A nanobody against a bacterial nucleotidyl transferase domain

A helical surface that mixes acidic side chains with nonpolar ones poses a chemical problem: a binder must cover the greasy parts without stripping water from charges it cannot satisfy. Here that surface belongs to a polymerase nucleotidyl transferase domain-containing protein from the Bacteroidota/Chlorobiota group, and the binder is a nanobody. All structures and binding effects described here are computed, and none has been measured.

The target sequence is: MTKTDVIDRIRAHEADLRQLGLRSLMLFGSMARGTATPASDVDFLYEFEENEATLEHFLELKALLETLLGCSVDLVSNRYASPHFRRSIRGQLERVL

The starting nanobody is: QVQLQESGGGLVQAGGSLRLSCAASGSVSSGWIFGWYRQAPGKQRELVAVIFLTATNYADSVKGRFTISRDNAKNTVYLQMDSLRPEDTAVYYCNAYSLLNSGQRYWGQGTQVTVSS

Computed backbone of the complex, before any changes:
Amino acid sequence: MTKTDVIDRIRAHEADLRQLGLRSLMLFGSMARGTATPASDVDFLYEFEENEATLEHFLELKALLETLLGCSVDLVSNRYASPHFRRSIRGQLERVL
Amino acid sequence: QVQLQESGGGLVQAGGSLRLSCAASGSVSSGWIFGWYRQAPGKQRELVAVIFLTATNYADSVKGRFTISRDNAKNTVYLQMDSLRPEDTAVYYCNAYSLLNSGQRYWGQGTQVTVSS
Repeated sequence: MTKTDVIDRIRAHEADLRQLGLRSLMLFGSMARGTATPASDVDFLYEFEENEATLEHFLELKALLETLLGCSVDLVSNRYASPHFRRSIRGQLERVL
Repeated sequence: QVQLQESGGGLVQAGGSLRLSCAASGSVSSGWIFGWYRQAPGKQRELVAVIFLTATNYADSVKGRFTISRDNAKNTVYLQMDSLRPEDTAVYYCNAYSLLNSGQRYWGQGTQVTVSS
């Protein structure tokens, strides 16, 4: 699965994602860099709309993305990511929503 | 509290079609994840298809031939199986779980699909 496939699959279901309260979704990691293997997780930086960041919405976001992509996803909160982490992914972010 | 009942299995010739149904009873909602799995004799149970909300995915071996769908009004999940092959012969199981119950999984009893050449 290519980076373009990932982005296209997710964008086709934007309405479901917005219904969960998702504000933004950014791709990073090996998939964004073009170095992913079939064993790679797909990494996302996410942010919910104000007052939508519930445990239920997080679990549903993870389940929806894993269903769409057919593989494990790692989700990192844009709001709570550390400065060190942010530096480590600078320049590899790709906007999905 | 959740019971799943599969139906629609049977004997069919290669190239034929079957539609499996999984009727869910109990406290099931649209926020549940449903999947179809299959197990052939002497093999591990494998995922065939999964549905959550409008999102679907399939094992590579069935892509383009099988379609999972859900009728929320009937609390029923379907697996339309087209262009059947002898290697599709297996017991097919419906699976469901809610994210709110920490991933407790429910399984049906299974329905046999036999594809003859």

Numbering runs sequentially along each chain and follows no antibody scheme. In the binder's CDR2 loop, Phe52 lies across the target's Glu60, Ala63, Leu64 and Thr67, while Ala55 rests against target Thr67 and Leu68. Binder Thr54 hydrogen-bonds to target Asp16, the backbone of binder Thr56 to target Arg9, and binder Asn57 to the target backbone at Thr67 and Leu68. From CDR3, Leu99 meets target Leu59, Glu60 and Ala63, and Leu100 meets target Glu56.

Each round makes one swap in the running best, which is initially the starting nanobody. A swap carries forward only if it improves predicted binding.

Round 1 tries Phe52Glu, and the predicted consequence is greatly weakened binding. The phenyl ring covers target Glu60, Ala63, Leu64 and Thr67, whereas the variant cannot be placed reliably on the target. A carboxylate is probably costly to bury on this largely nonpolar patch, especially beside another acid.

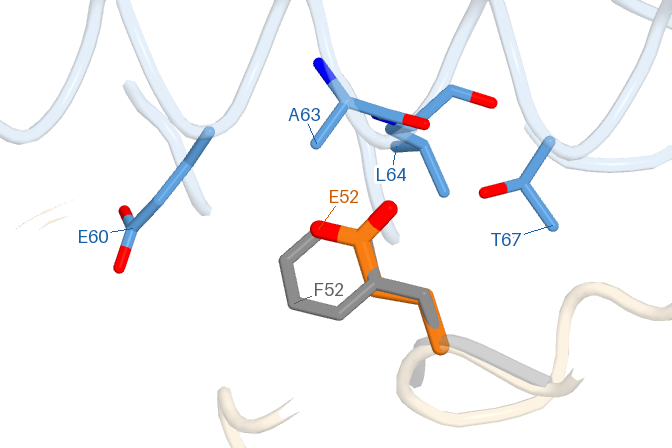
Phe52Glu laid onto the earlier design's pose, with the old side chain gray, the new one orange, and target Glu60, Ala63, Leu64 and Thr67 blue. Throughout, dashed lines are the polar contacts of just the one model drawn; the discussion ignores those that don't recur across predictions.

In round 2, the Asn57Asp variant is predicted to associate far less readily than the running best. Asparagine bonds to the target backbone at Thr67 and Leu68, near a helix end where carbonyl oxygens are often free. The variant has no dependable bound structure, but aspartate has nearly the same shape and cannot donate a hydrogen bond, which suggests that the donor matters.

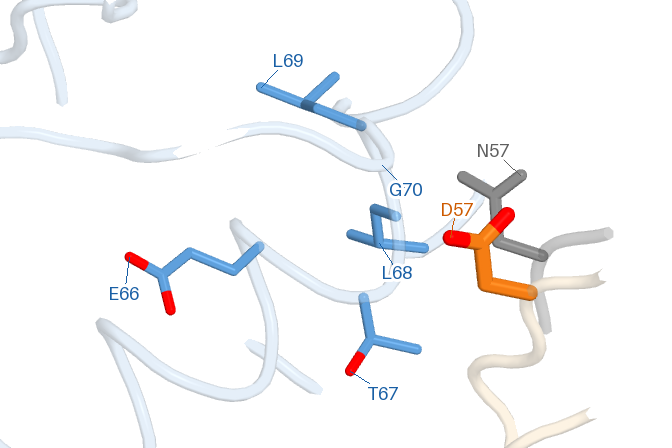
Asn57Asp beside the target stretch from Glu66 to Gly70.

Round 3 brings Phe52Ile, which is expected to lose to the running best on binding. Its new contacts are uncertain. Isoleucine is still hydrophobic, but its short, branched shape probably cannot span target Glu60 to Thr67 as the ring does.

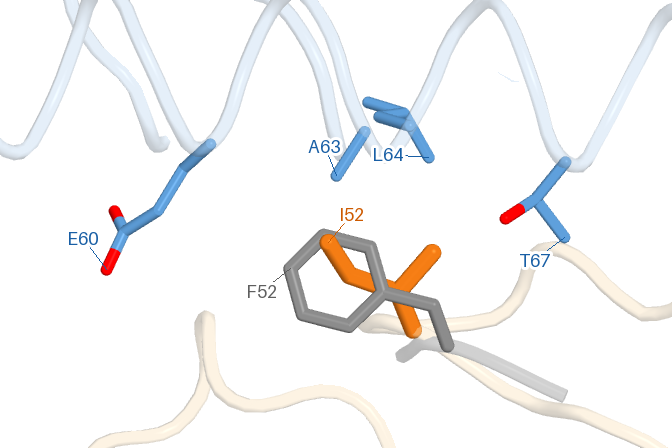
Phe52Ile with target Glu60, Ala63, Leu64 and Thr67.

Round 4 makes Thr54Leu, and computed affinity turns out lower. Threonine both touches target Asp16 and hydrogen-bonds to it. No trustworthy placement emerges for the variant, but losing the hydroxyl plausibly leaves that acid facing plain hydrocarbon.

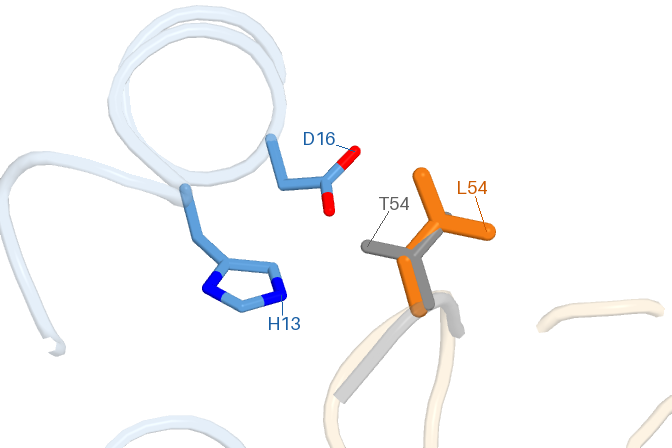
Thr54Leu near target His13 and Asp16.

Round 5 sets Phe52Leu against the running best, and the variant is predicted to bind more weakly. How it sits is unclear. Leucine branches farther from the backbone than isoleucine, yet it too seems a poor substitute for a flat face over target Ala63 and Leu64.

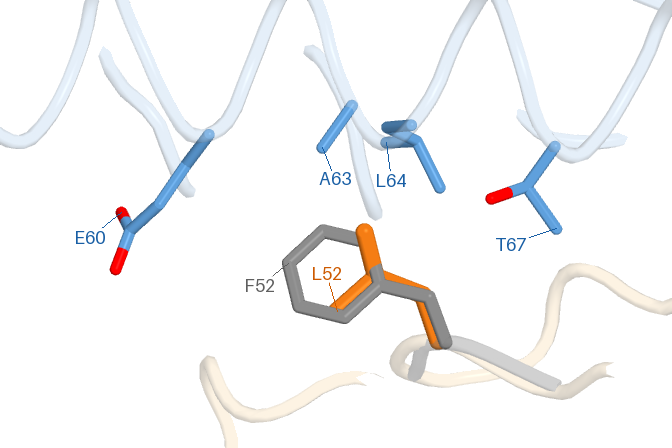
Phe52Leu facing target Glu60, Ala63, Leu64 and Thr67.

Round 6 tests Phe52Pro, with much weaker binding as the modelled consequence. The ring's contacts along the target helix give way to no well-defined arrangement. Proline offers little reach and restricts the backbone, so it may also distort CDR2.

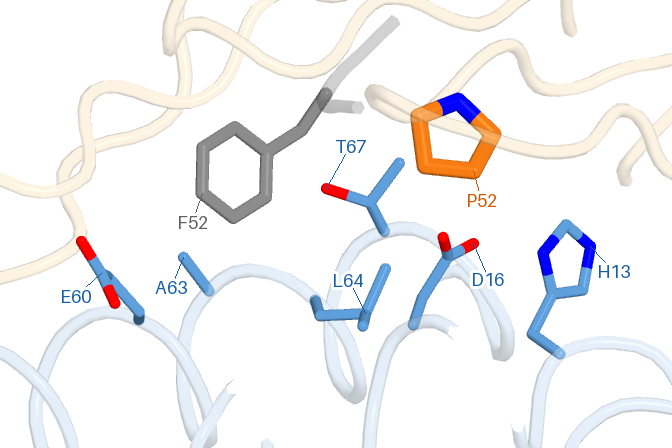
Phe52Pro among target His13, Asp16, Glu60, Ala63, Leu64 and Thr67.

In round 7, the Phe52His variant is expected to associate much less readily than the running best. Its position on the target is unresolved. Histidine keeps a flat ring, but a smaller and more polar one, which presumably suits target Ala63 and Leu64 poorly.

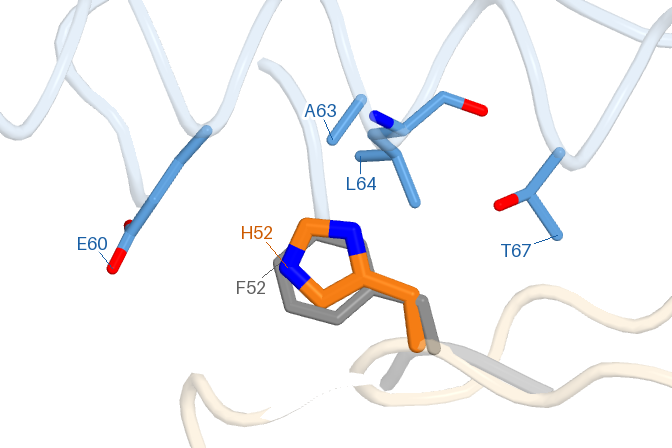
Phe52His alongside target Glu60, Ala63, Leu64 and Thr67.

Round 8 introduces Ala55Tyr, which loses heavily to the running best on predicted binding. Alanine's methyl group tucks against target Thr67 and Leu68, and the variant finds no convincing fit. A phenol ring may simply need more room than is available.

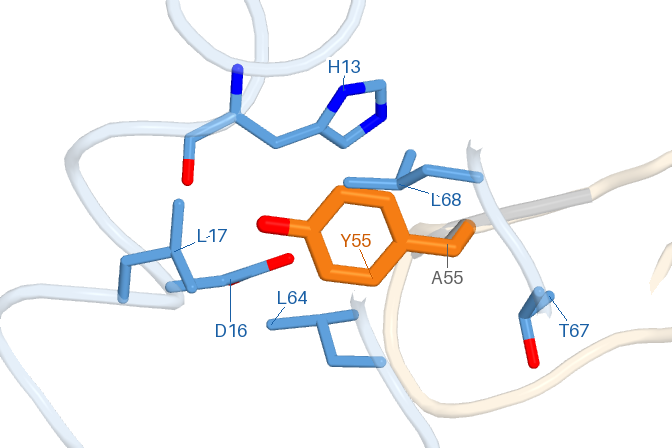
Ala55Tyr laid onto the earlier design's pose, near target His13, Asp16, Leu17, Leu64, Thr67 and Leu68.

Round 9 makes Ala55Lys, and predicted affinity comes out far lower. The new contacts cannot be assigned. Where a methyl meets target Thr67 and Leu68, lysine brings both length and charge, and either could be responsible.

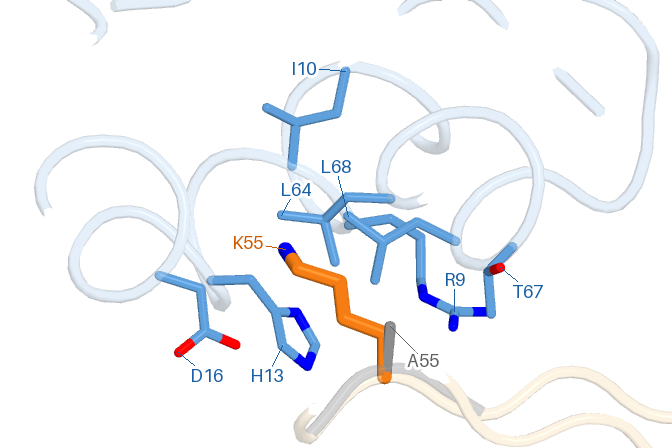
Ala55Lys laid onto the earlier design's pose, with target residues including Arg9, His13, Asp16, Thr67 and Leu68.

Round 10 compares Ala55Val with the running best, and the variant binds far more weakly in the prediction. It has no reliable bound arrangement. Valine stays nonpolar and adds only two methyl groups, so the space beside target Thr67 and Leu68 appears tight, or the loop may not tolerate branching here.

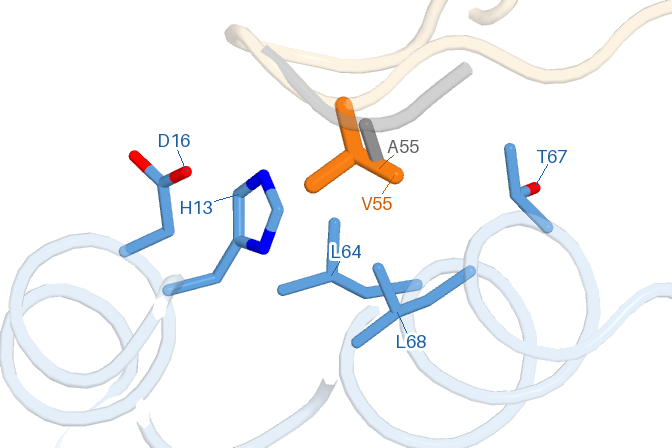
Ala55Val with target His13, Asp16, Leu64, Thr67 and Leu68.

Round 11 tries Leu100Thr, and the computed consequence is weakened binding. Leucine leans on target Glu56, perhaps along the carbon portion of that side chain. The variant's geometry is uncertain, but the shorter, more polar threonine probably covers less of it.

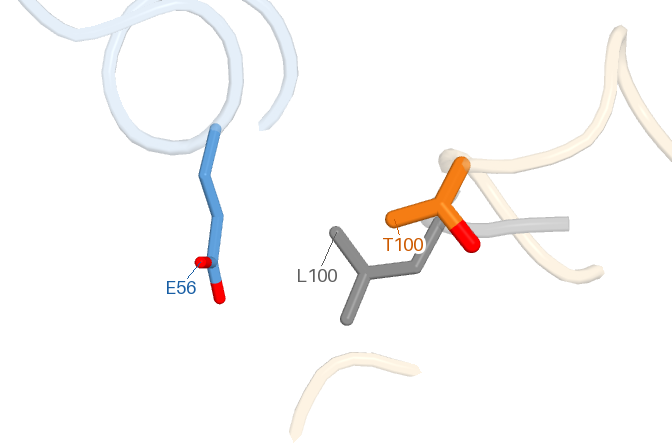
Leu100Thr next to target Glu56.

In round 12, the Asn57Phe variant is modelled as associating far less readily than the running best. No credible placement results. A phenyl ring cannot reproduce the hydrogen bonds to the target backbone at Thr67 and Leu68, so this result, like that for aspartate, points to a need for the amide.

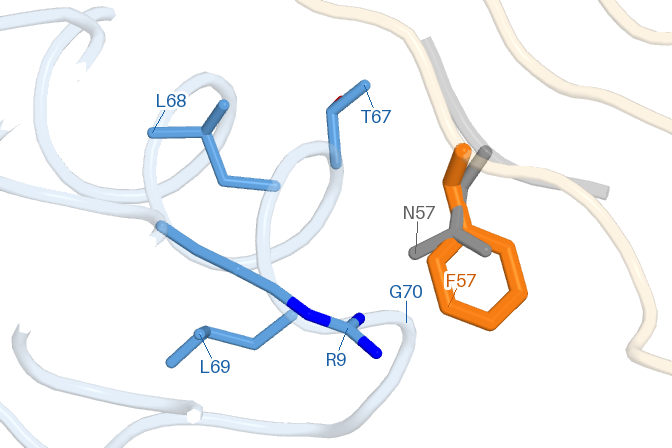
Asn57Phe near target Arg9 and the stretch from Thr67 to Gly70.

Round 13 brings Ala55Ser, which is predicted to lose on binding by a wide margin. Its contacts are undetermined. Serine is hardly larger than alanine, so bulk alone is an unlikely explanation for this position. Burying a hydroxyl against target Thr67 and Leu68 may carry its own cost.

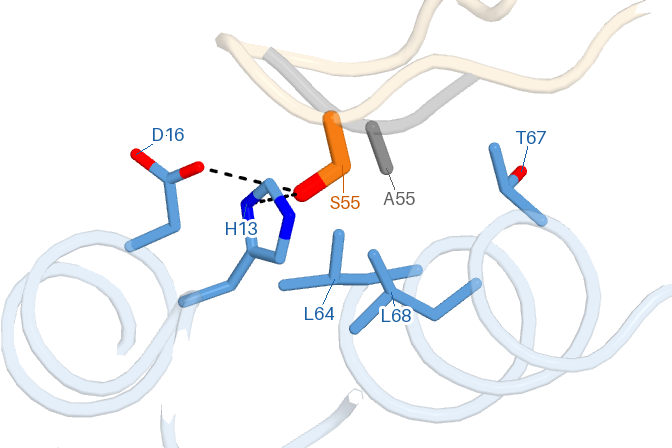
Ala55Ser among target His13, Asp16, Leu64, Thr67 and Leu68.

Round 14 makes Leu99Ile, and predicted affinity turns out higher. Leucine touches target Leu59, Glu60 and Ala63, while isoleucine keeps Leu59 and Glu60 and lets go of Ala63. The contacts alone do not explain the gain, though branching next to the backbone may fit better or steady CDR3. This variant becomes the running best.

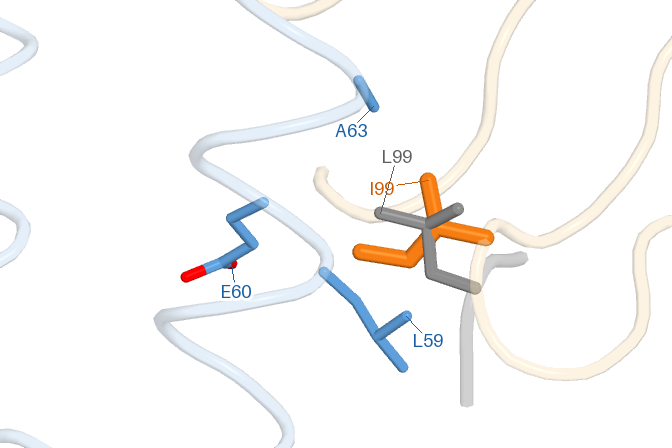
Leu99Ile facing target Leu59, Glu60 and Ala63.

Round 15 adds Phe52Met to the design carrying Ile99, and the variant is expected to bind much more weakly than that running best. It cannot be positioned with confidence. Methionine is nonpolar but flexible, and probably lacks the broad, rigid face that the ring lays between target Glu60 and Thr67.

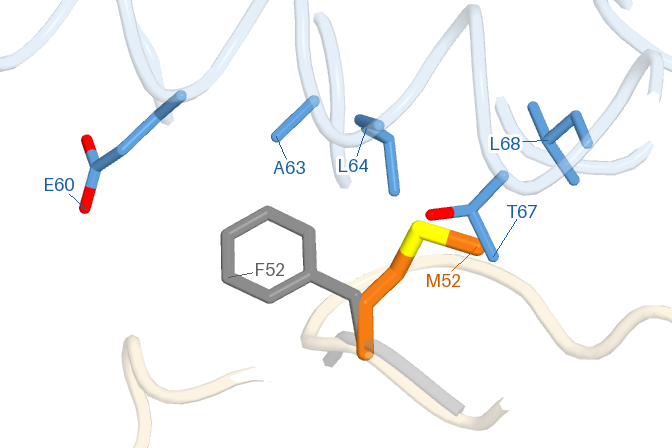
Phe52Met laid onto the earlier design's pose, with target Glu60, Ala63, Leu64, Thr67 and Leu68.

Round 16 tests Ile99Val, and the predicted consequence is strengthened binding. Valine retains target Leu59 and gives up Glu60. Elsewhere, binder Leu53 now rests against target Asp16, the backbone of binder Thr54 hydrogen-bonds to that same acid, and binder Leu100 regains its starting contact with target Glu56. The smaller side chain may let both loops settle more closely. The Val99 design becomes the running best.

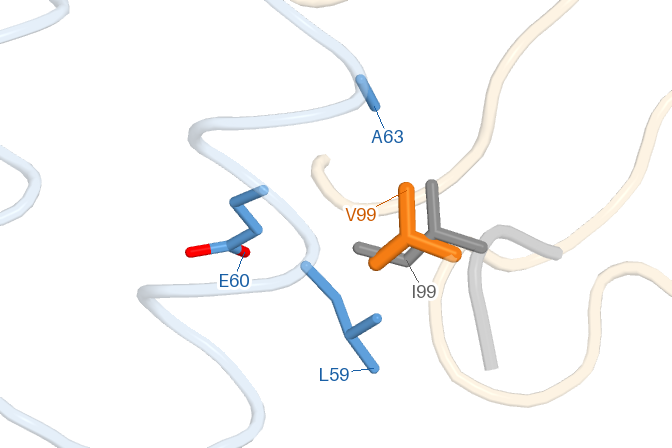
Ile99Val with target Leu59, Glu60 and Ala63.

In round 17, the Val50Ile variant is predicted to associate about as readily as the running best. Either side chain only grazes target Thr67, so the extra carbon seems to have little to act on. The binder keeps Val50.

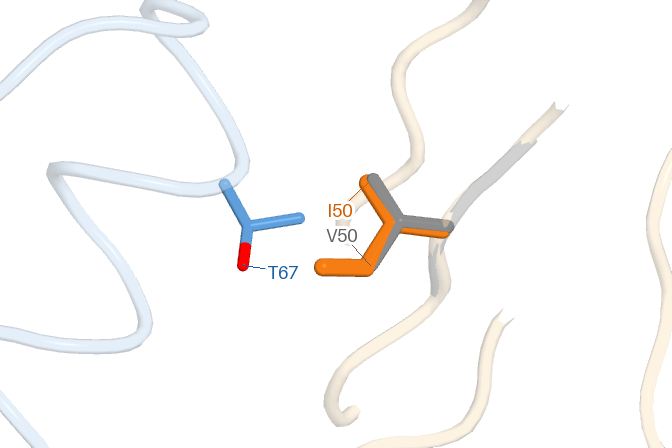
Val50Ile beside target Thr67.

The best design overall comes from round 16 and differs from the start only by Leu99Val, reached through isoleucine. Its predicted binding is far better than that of the starting nanobody, although confidence in its modelled interface is only moderate.

Its sequence is: QVQLQESGGGLVQAGGSLRLSCAASGSVSSGWIFGWYRQAPGKQRELVAVIFLTATNYADSVKGRFTISRDNAKNTVYLQMDSLRPEDTAVYYCNAYSVLNSGQRYWGQGTQVTVSS

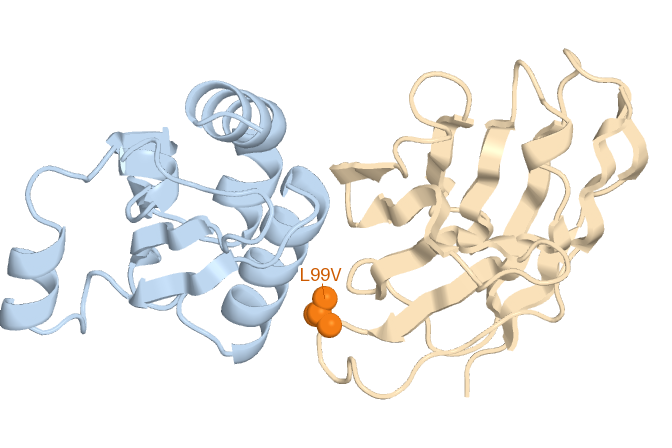
The whole final complex, with the target pale blue, the binder pale orange and the side chain changed by Leu99Val as orange spheres.

For this target, the predictions favor an interface anchored by CDR2. At binder position 52 they favor phenylalanine across target Glu60, Ala63, Leu64 and Thr67, over every aliphatic, polar or charged replacement tried. Binder position 55 appears to need something both tiny and nonpolar against target Thr67 and Leu68, which argues against adding bulk, charge or even a hydroxyl to alanine. The polar sites fare best with hydrogen-bonding partners: binder Thr54 for target Asp16, and binder Asn57 for the backbone at the helix end. Greasy replacements at either, or an acid at 57, are disfavored. These reasons remain inferences, since the losing variants yield no reliable bound structures.

In CDR3, the predictions favor leucine over threonine at binder position 100, against target Glu56, and a compact, branched hydrocarbon at binder position 99, against target Leu59, where valine outdoes isoleucine and isoleucine outdoes leucine. The favored binder thus keeps its CDR2 chemistry intact and avoids excess bulk at position 99, even though a larger side chain there touches more of the target.